# Designing a nanobody against YbbJ

Target, the bacterial inner membrane protein YbbJ: MREQKHSDSHLNQRGQQLIGRRFVLESPLVNGRGHMRVGDSSWPVSASEDLGAGTHVEVIAIEGITLHIRAVSS

Starting nanobody, numbered sequentially along the chain: QVQLQESGGGLVQPGGSLRLSCAASGFTSSDAIMSWVRQAPGEGREWVSSIHWSDGGTYYADSVKGRFTIARDNVKNTLYLLMDSLKSDDTAVYYCARVERDSYGNPNFYWGQGTQVTVSS

Backbone model:
């Protein structure tokens, strides 16, 4: 379903559709920061700790263009 | 069905404090992210803070770190935002939001109606 509000809802929908989704890091974080592949794009990410490549993560929020992520133990 | 209702907004002077509440019902999973998101007049939505419902892990936007505290009450199914050292830039409608996974693993989004916070001298 296309969400076409005149306001910021369309831009928020792009970032919001990532919230709650899970990914596997392909590269480690340094000082809690790095990048994560989402489809064909690379997104800057931030976490409260360093995480290694191969870590399963969940997107908690988006701040500007940065995704806040956390490790999930599933 | 998940339902969210915010309360606790109001008019406050700079440097003041408020506590926002979000009563939530209809949960199907504790594997959820609950958030406060605000929108100032003429601006886009700005993420403020989040908490993961299952383990209480908390996250804050840089603009509110050290001033705002997100908290939960698992018994009352209520989300709180404790706001201290309020500034005029904090003036906005504050929304409670919830993201939870359905049985297929897809995140579903739910939004409250919002509560107005106005910081003015």
């Amino acid at each position: 379903m296309r969400e076409q509000k005149h306001s910021d809802s369309h831009l928020n929908q792009r970032g919001q559709q990532l919230i709650g989704r899970r990914f596997v890091l392909e590269s480690p974080l340094v000082n809690g920061r790095g990048h994560m592949r989402v489809g064909d794009s690379s997104w800057p990410v931030s976490a409260s700790e360093d995480l290694g490549a191969g870590t399963h993560v969940e997107v908690i929020a988006i701040e500007g263009i940065t995704l806040h992520i956390r490790a999930v133990s599933s | 069905q998940v339902q969210l209702q915010e309360s606790g907004g109001g008019l406050v002077q700079p440097g003041g404090s408020l506590r926002l509440s979000c009563a939530a019902s209809g949960f199907t999973s504790s594997d959820a992210i609950m958030s406060w998101v605000r929108q100032a007049p003429g601006e886009g939505r700005e993420w403020v803070s989040s908490i993961h419902w299952s383990d209480g892990g908390t996250y804050y936007a840089d603009s509110v770190k050290g001033r705002f505290t997100i908290a939960r009450d698992n018994v009352k199914n209520t989300l709180y935002l404790l706001m201290d050292s309020l500034k005029s830039d904090d003036t906005a409608v504050y929304y409670c939001a919830r993201v939870e996974r359905d049985s297929y693993g897809n995140p579903n989004f739910y939004w409250g109606q919002g509560t107005q916070v106005t910081v003015s001298s």

The structures and effects described here come from a structural model and, though plausible, are predictions that no measurement has checked.

1. The swap R101T, in the nanobody's CDR3 loop, is predicted to diminish binding greatly. Arg101 forms a salt bridge with target Glu58, hydrogen-bonds to the backbone of target Gly20 and lies against target Arg22 despite their shared charge. The threonine variant cannot be placed reliably on the target, probably because a short, neutral side chain cannot supply those links. The starting nanobody remains the working design.

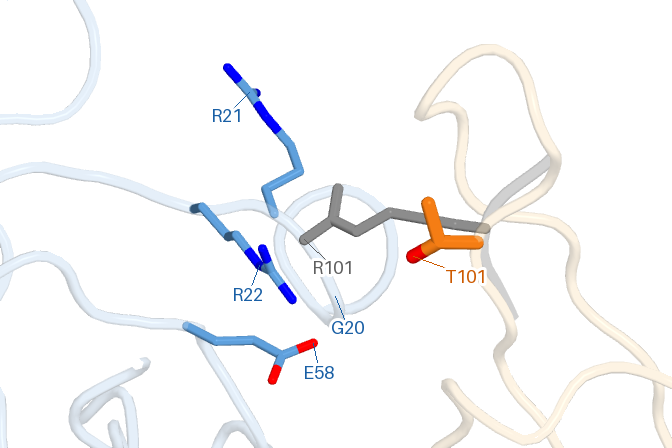
R101T laid onto the earlier pose, with the old side chain in gray, the new one in orange and target Gly20, Arg21, Arg22 and Glu58 in blue. Here and below, any dashes link polar atoms that lie close in one sampled model; only those that persist from model to model count as bonds in the text.

2. S50Y, in CDR2, scores far below the working design. Ser50 only grazes target Ile60 and Ala61, and with tyrosine there the model finds no dependable arrangement for the complex. A light contact need not mean spare room, and the large ring may simply not fit. Serine stays.

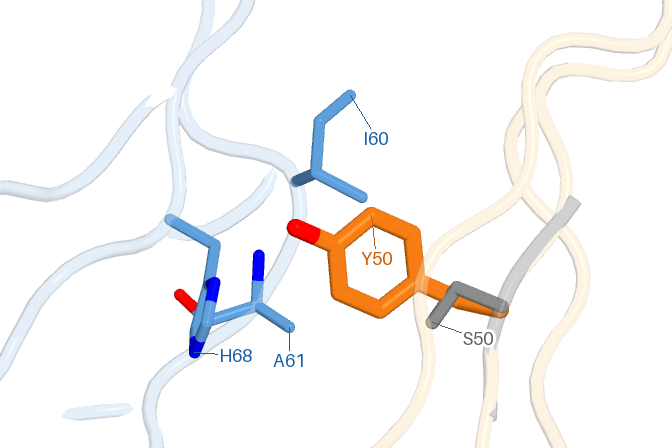
S50Y superimposed on the earlier pose, beside target Ile60, Ala61 and His68.

3. H52D, also in CDR2, brings a large predicted loss. His52 hydrogen-bonds to target Glu58 and Arg70 and also rests against that arginine. Aspartate could in principle pair with Arg70, but it removes the ring and puts a negative charge near Glu58. This explanation is an inference, since the variant's placement is uncertain, and the swap is dropped.

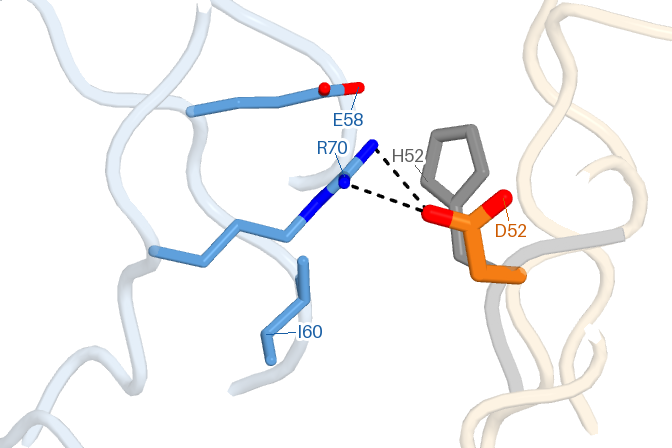
H52D with target Glu58, Ile60 and Arg70.

4. With Y59R in CDR2, predicted affinity decreases sharply. Tyr59 lies against target Ile60 and Arg70, and an aromatic ring suits both a hydrocarbon side chain and the flat face of an arginine. The variant has no trustworthy pose, perhaps because it gives up that ring and brings a positive charge toward Arg70. Tyrosine is retained.

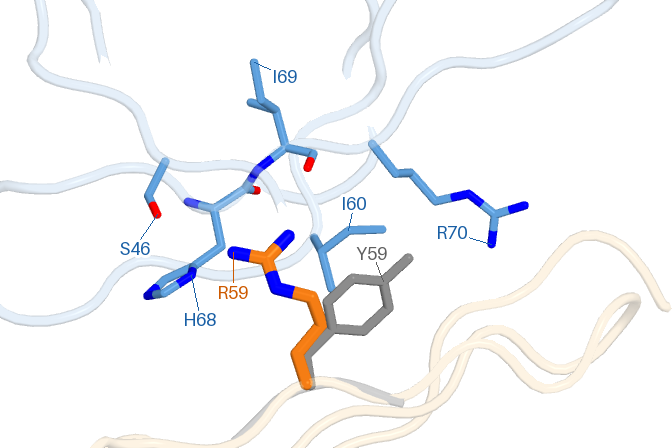
Y59R overlaid on the earlier pose, with target Ser46, Ile60, His68, Ile69 and Arg70.

5. I33A, in CDR1, is predicted to diminish binding. Ile33 makes a hydrophobic contact with target Ile60, and alanine's single methyl group is probably too short to maintain it. The model cannot settle where this variant sits, so the new contacts are unknown. The working design keeps isoleucine.

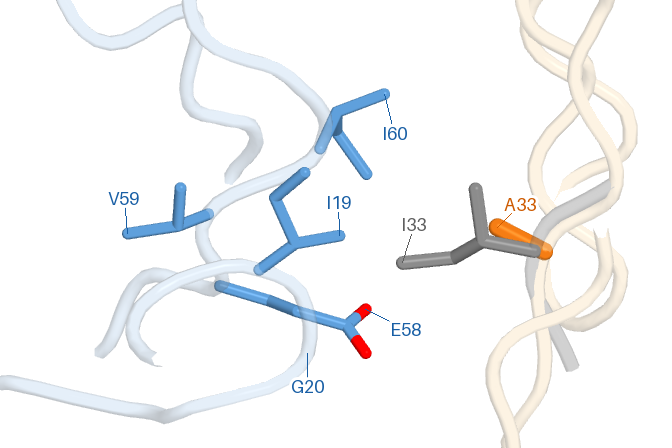
I33A laid onto the earlier pose, near target Ile19, Gly20, Glu58, Val59 and Ile60.

6. The H52K variant scores far below the working design and is set aside. Lysine might complement target Glu58, but it would be expected to repel target Arg70, the other hydrogen-bond partner of His52. No reliable pose emerges. Since either charge fares badly here, the site seems to prefer a largely neutral ring that can engage both neighbours.

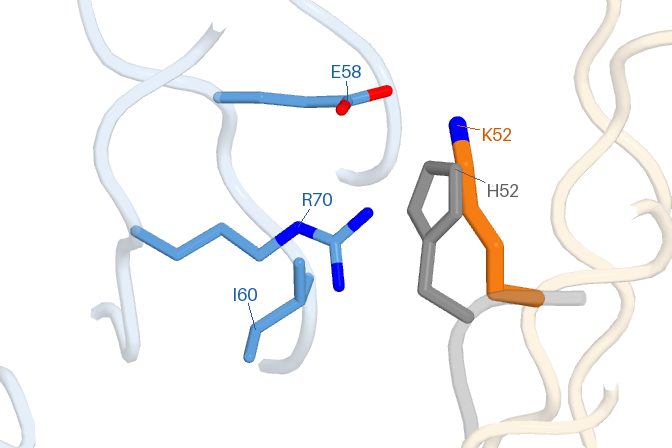
H52K alongside target Glu58, Ile60 and Arg70.

7. R101K produces a large predicted loss, and the orientation of the complex becomes uncertain. Lysine preserves the positive charge, so charge alone appears insufficient. Arginine's longer reach and its flat guanidinium group, with several hydrogen-bond donors, probably let it hold target Glu58 and the Gly20 backbone at once. Arg101 stays.

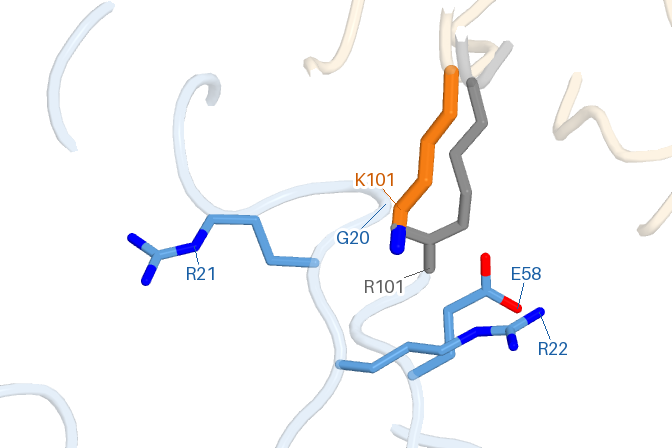
R101K superimposed on the earlier pose, with target Gly20, Arg21, Arg22 and Glu58.

8. After I33V, predicted affinity decreases steeply, and the swap is discarded. Valine is just one carbon smaller than the isoleucine that touches target Ile60, yet the variant cannot be positioned with confidence. Both smaller residues lose ground, which suggests that isoleucine's full length matters. The contacts do not explain why valine fares worse than alanine.

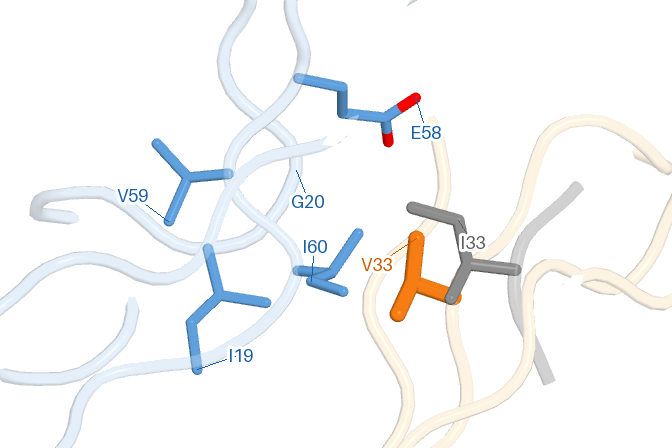
I33V with target Ile19, Gly20, Glu58, Val59 and Ile60.

9. R101Y is predicted to diminish binding severely. Tyrosine could plausibly stack against target Arg22 without arginine's charge repulsion, but it cannot replace the salt bridge to target Glu58. The model gives no dependable pose in which to check that trade, and the working design is unchanged.

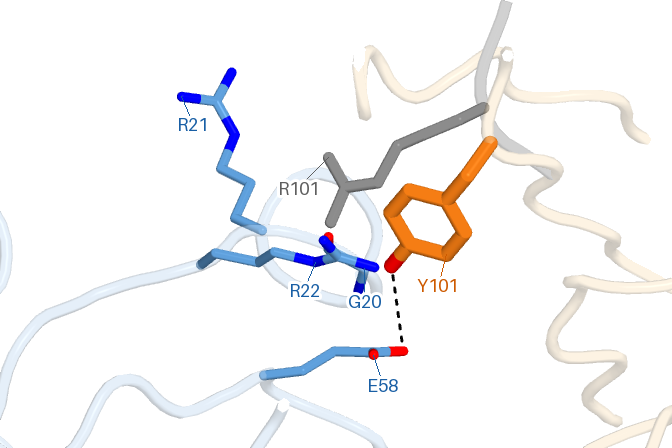
R101Y beside target Gly20, Arg21, Arg22 and Glu58.

10. Y59D gives a large predicted loss and leaves the nanobody's placement unresolved. An acid near target Arg70 looks attractive on paper, but aspartate is short and offers little surface to target Ile60. The broad contact of Tyr59 with both residues seems to be worth more than a possible charge pair, and the swap is not kept.

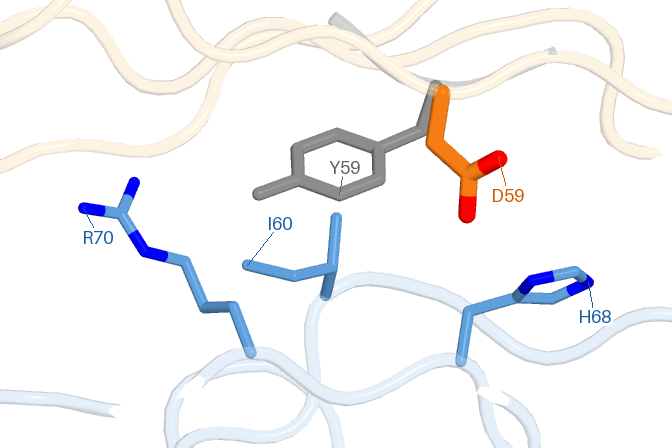
Y59D overlaid on the earlier pose, near target Ile60, His68 and Arg70.

11. The R101W variant scores far below the working design. Tryptophan has ample surface and one hydrogen-bond donor on its ring, but no charge to answer target Glu58. With no credible pose to inspect, the likely reading is that bulk cannot stand in for arginine's polar links. Arginine is retained.

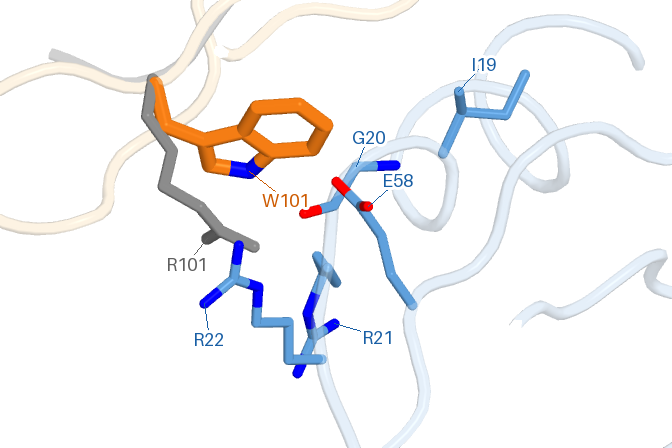
R101W laid onto the earlier pose, with target Ile19, Gly20, Arg21, Arg22 and Glu58.

12. With R101H, predicted affinity decreases greatly, and the geometry of the complex is in doubt. Histidine can form hydrogen bonds, but it is shorter than arginine and mostly uncharged, so it probably cannot bridge target Glu58 and the Gly20 backbone. The starting nanobody is still the working design.

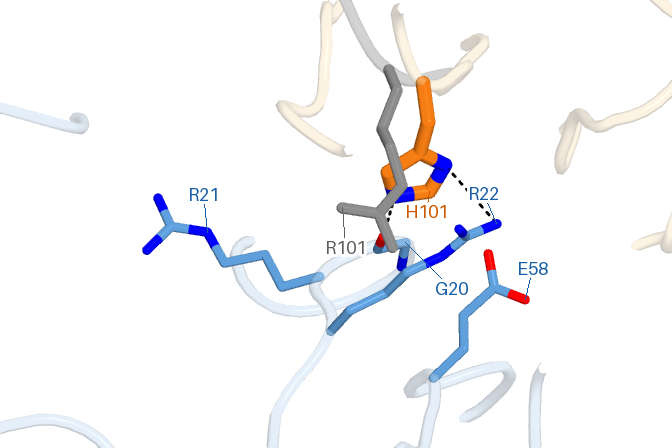
R101H near target Gly20, Arg21, Arg22 and Glu58.

13. F109P, in CDR3, is predicted to boost binding greatly. Phe109 rests against target Gln16, Gln17 and Ile19, whereas Pro109 makes no consistent contact with the target, and the nanobody shifts its pose. Direct contacts therefore do not explain the gain. Proline restricts the backbone and may favor a useful loop shape, or removing the bulky ring may let the nanobody seat better. This variant becomes the working design.

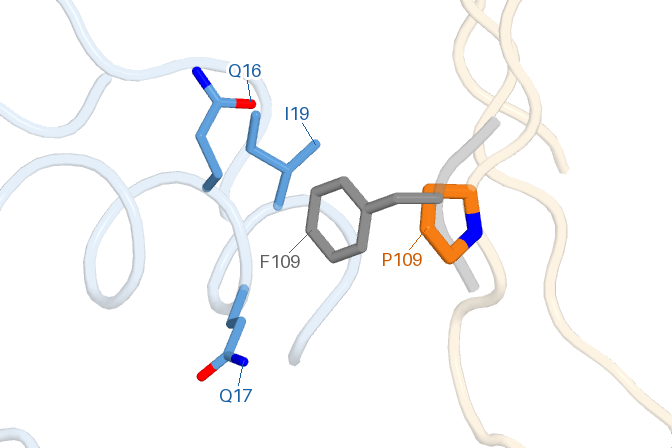
F109P with target Gln16, Gln17 and Ile19.

14. S50A, added to the design carrying Pro109, leaves predicted binding essentially unchanged. Serine brushes target Ile60 and Ala61, while alanine brushes only Ile60. The hydroxyl group thus seems dispensable, and together with the tyrosine result this suggests that small size is what counts here. The swap is not carried forward.

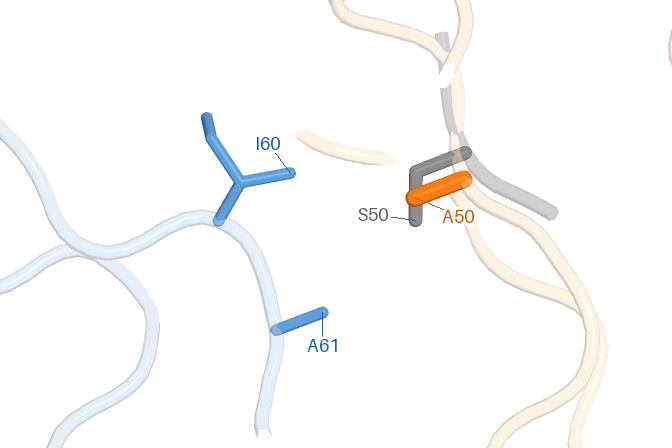
S50A beside target Ile60 and Ala61.

15. D31I, in CDR1, causes a large predicted loss. Asp31 forms a salt bridge with target Arg22, although it also sits near the like charge of target Glu58. Isoleucine finds no lasting contact with the target. The salt bridge apparently outweighs any repulsion that the swap relieves, and aspartate stays.

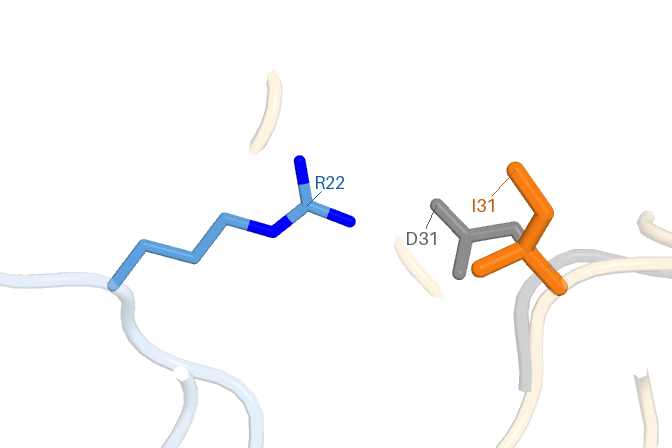
D31I with target Arg22.

16. Y59N scores far below the working design and is dropped. The tyrosine ring that covers target Ile60 and Arg70 is gone, and the model cannot place the variant reliably. Because asparagine is neutral, the earlier losses at this position are hard to blame on charge alone. The missing aromatic surface is the more likely common cause.

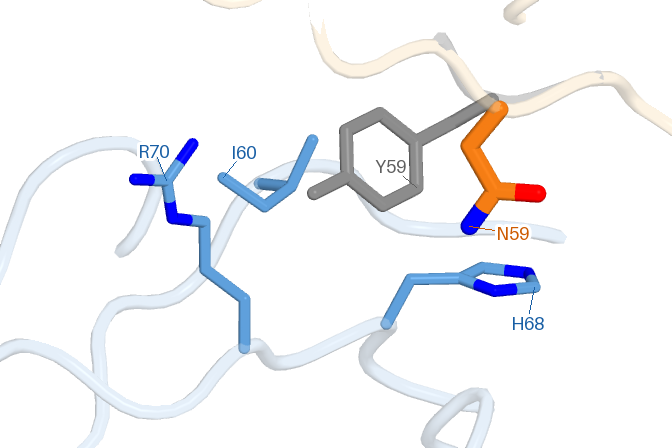
Y59N superimposed on the earlier pose, with target Ile60, His68 and Arg70.

17. Y59W yields a predicted gain. Trp59 lies against target Ile60 and Arg70 just as tyrosine does, and its larger ring system may cover them more fully. Elsewhere, nanobody His52 loses its hydrogen bond to target Glu58, so that bond appears not to be essential, and histidine's value may lie more in its contact with Arg70. Trp59 joins Pro109 in the working design.

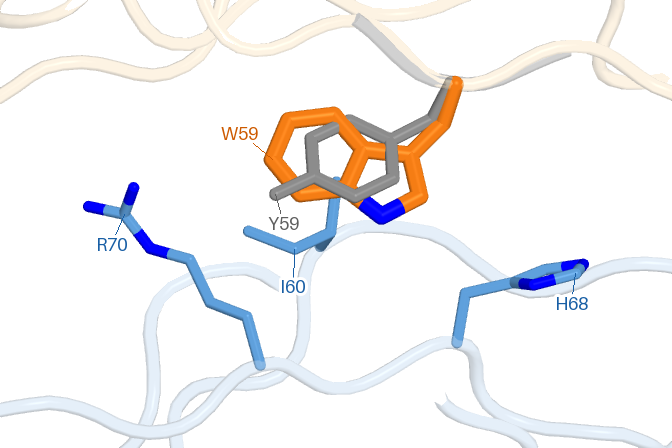
Y59W alongside target Ile60, His68 and Arg70.

18. R101Y, now made alongside Trp59 and Pro109, is again predicted to diminish binding severely. In the working design, Arg101 still links target Glu58 to the Gly20 backbone, and the tyrosine variant again lacks a convincing pose. The gains elsewhere do not seem to relax the need for arginine, which is kept.

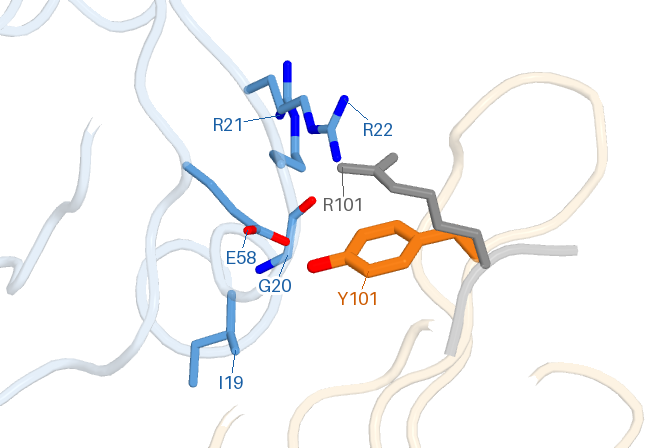
R101Y overlaid on the earlier pose, near target Ile19, Gly20, Arg21, Arg22 and Glu58.

The best design overall carries Y59W and F109P: QVQLQESGGGLVQPGGSLRLSCAASGFTSSDAIMSWVRQAPGEGREWVSSIHWSDGGTWYADSVKGRFTIARDNVKNTLYLLMDSLKSDDTAVYYCARVERDSYGNPNPYWGQGTQVTVSS

Its predicted binding is far above that of the starting nanobody, and its interface is modelled with moderate confidence. Relative to the start, nanobody Pro107 touches target Gly20 as well as Arg21, and framework Trp111 now rests against target Gln16.

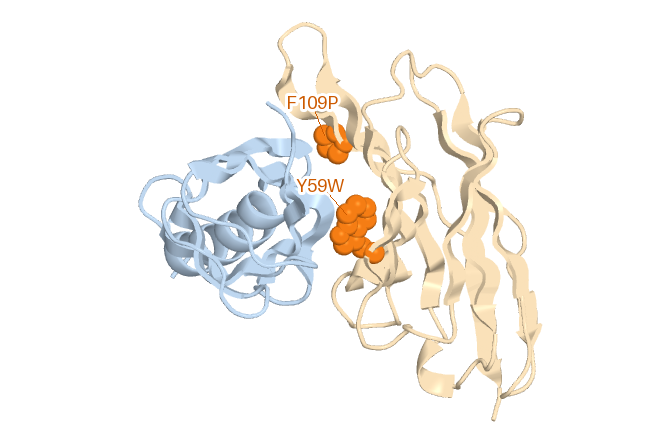
The whole final complex, with the target in pale blue, the nanobody in pale orange and the side chains that differ from the start as orange spheres.

For this target, the predictions favor a binder that covers target Ile60 and Arg70 with well-fitted side chains. That means a large aromatic residue at binder position 59, with tryptophan ahead of tyrosine, isoleucine at 33 and histidine at 52. They also favor two salt bridges, from binder Arg101 to target Glu58 and from binder Asp31 to target Arg22, with Arg101 also reaching the target backbone. Proline is preferred to phenylalanine at binder position 109, probably for an indirect reason. Binder Trp47, Asp55, Asp62 and Val99 also meet the target in both the starting and final models, but no variant tests their importance.

The predictions argue against replacing binder Arg101, even with lysine, and against shortening Ile33, putting aspartate or lysine at 52, removing the ring at 59 or trading Asp31 for a hydrophobic residue. They also favor keeping position 50 small, as serine or alanine.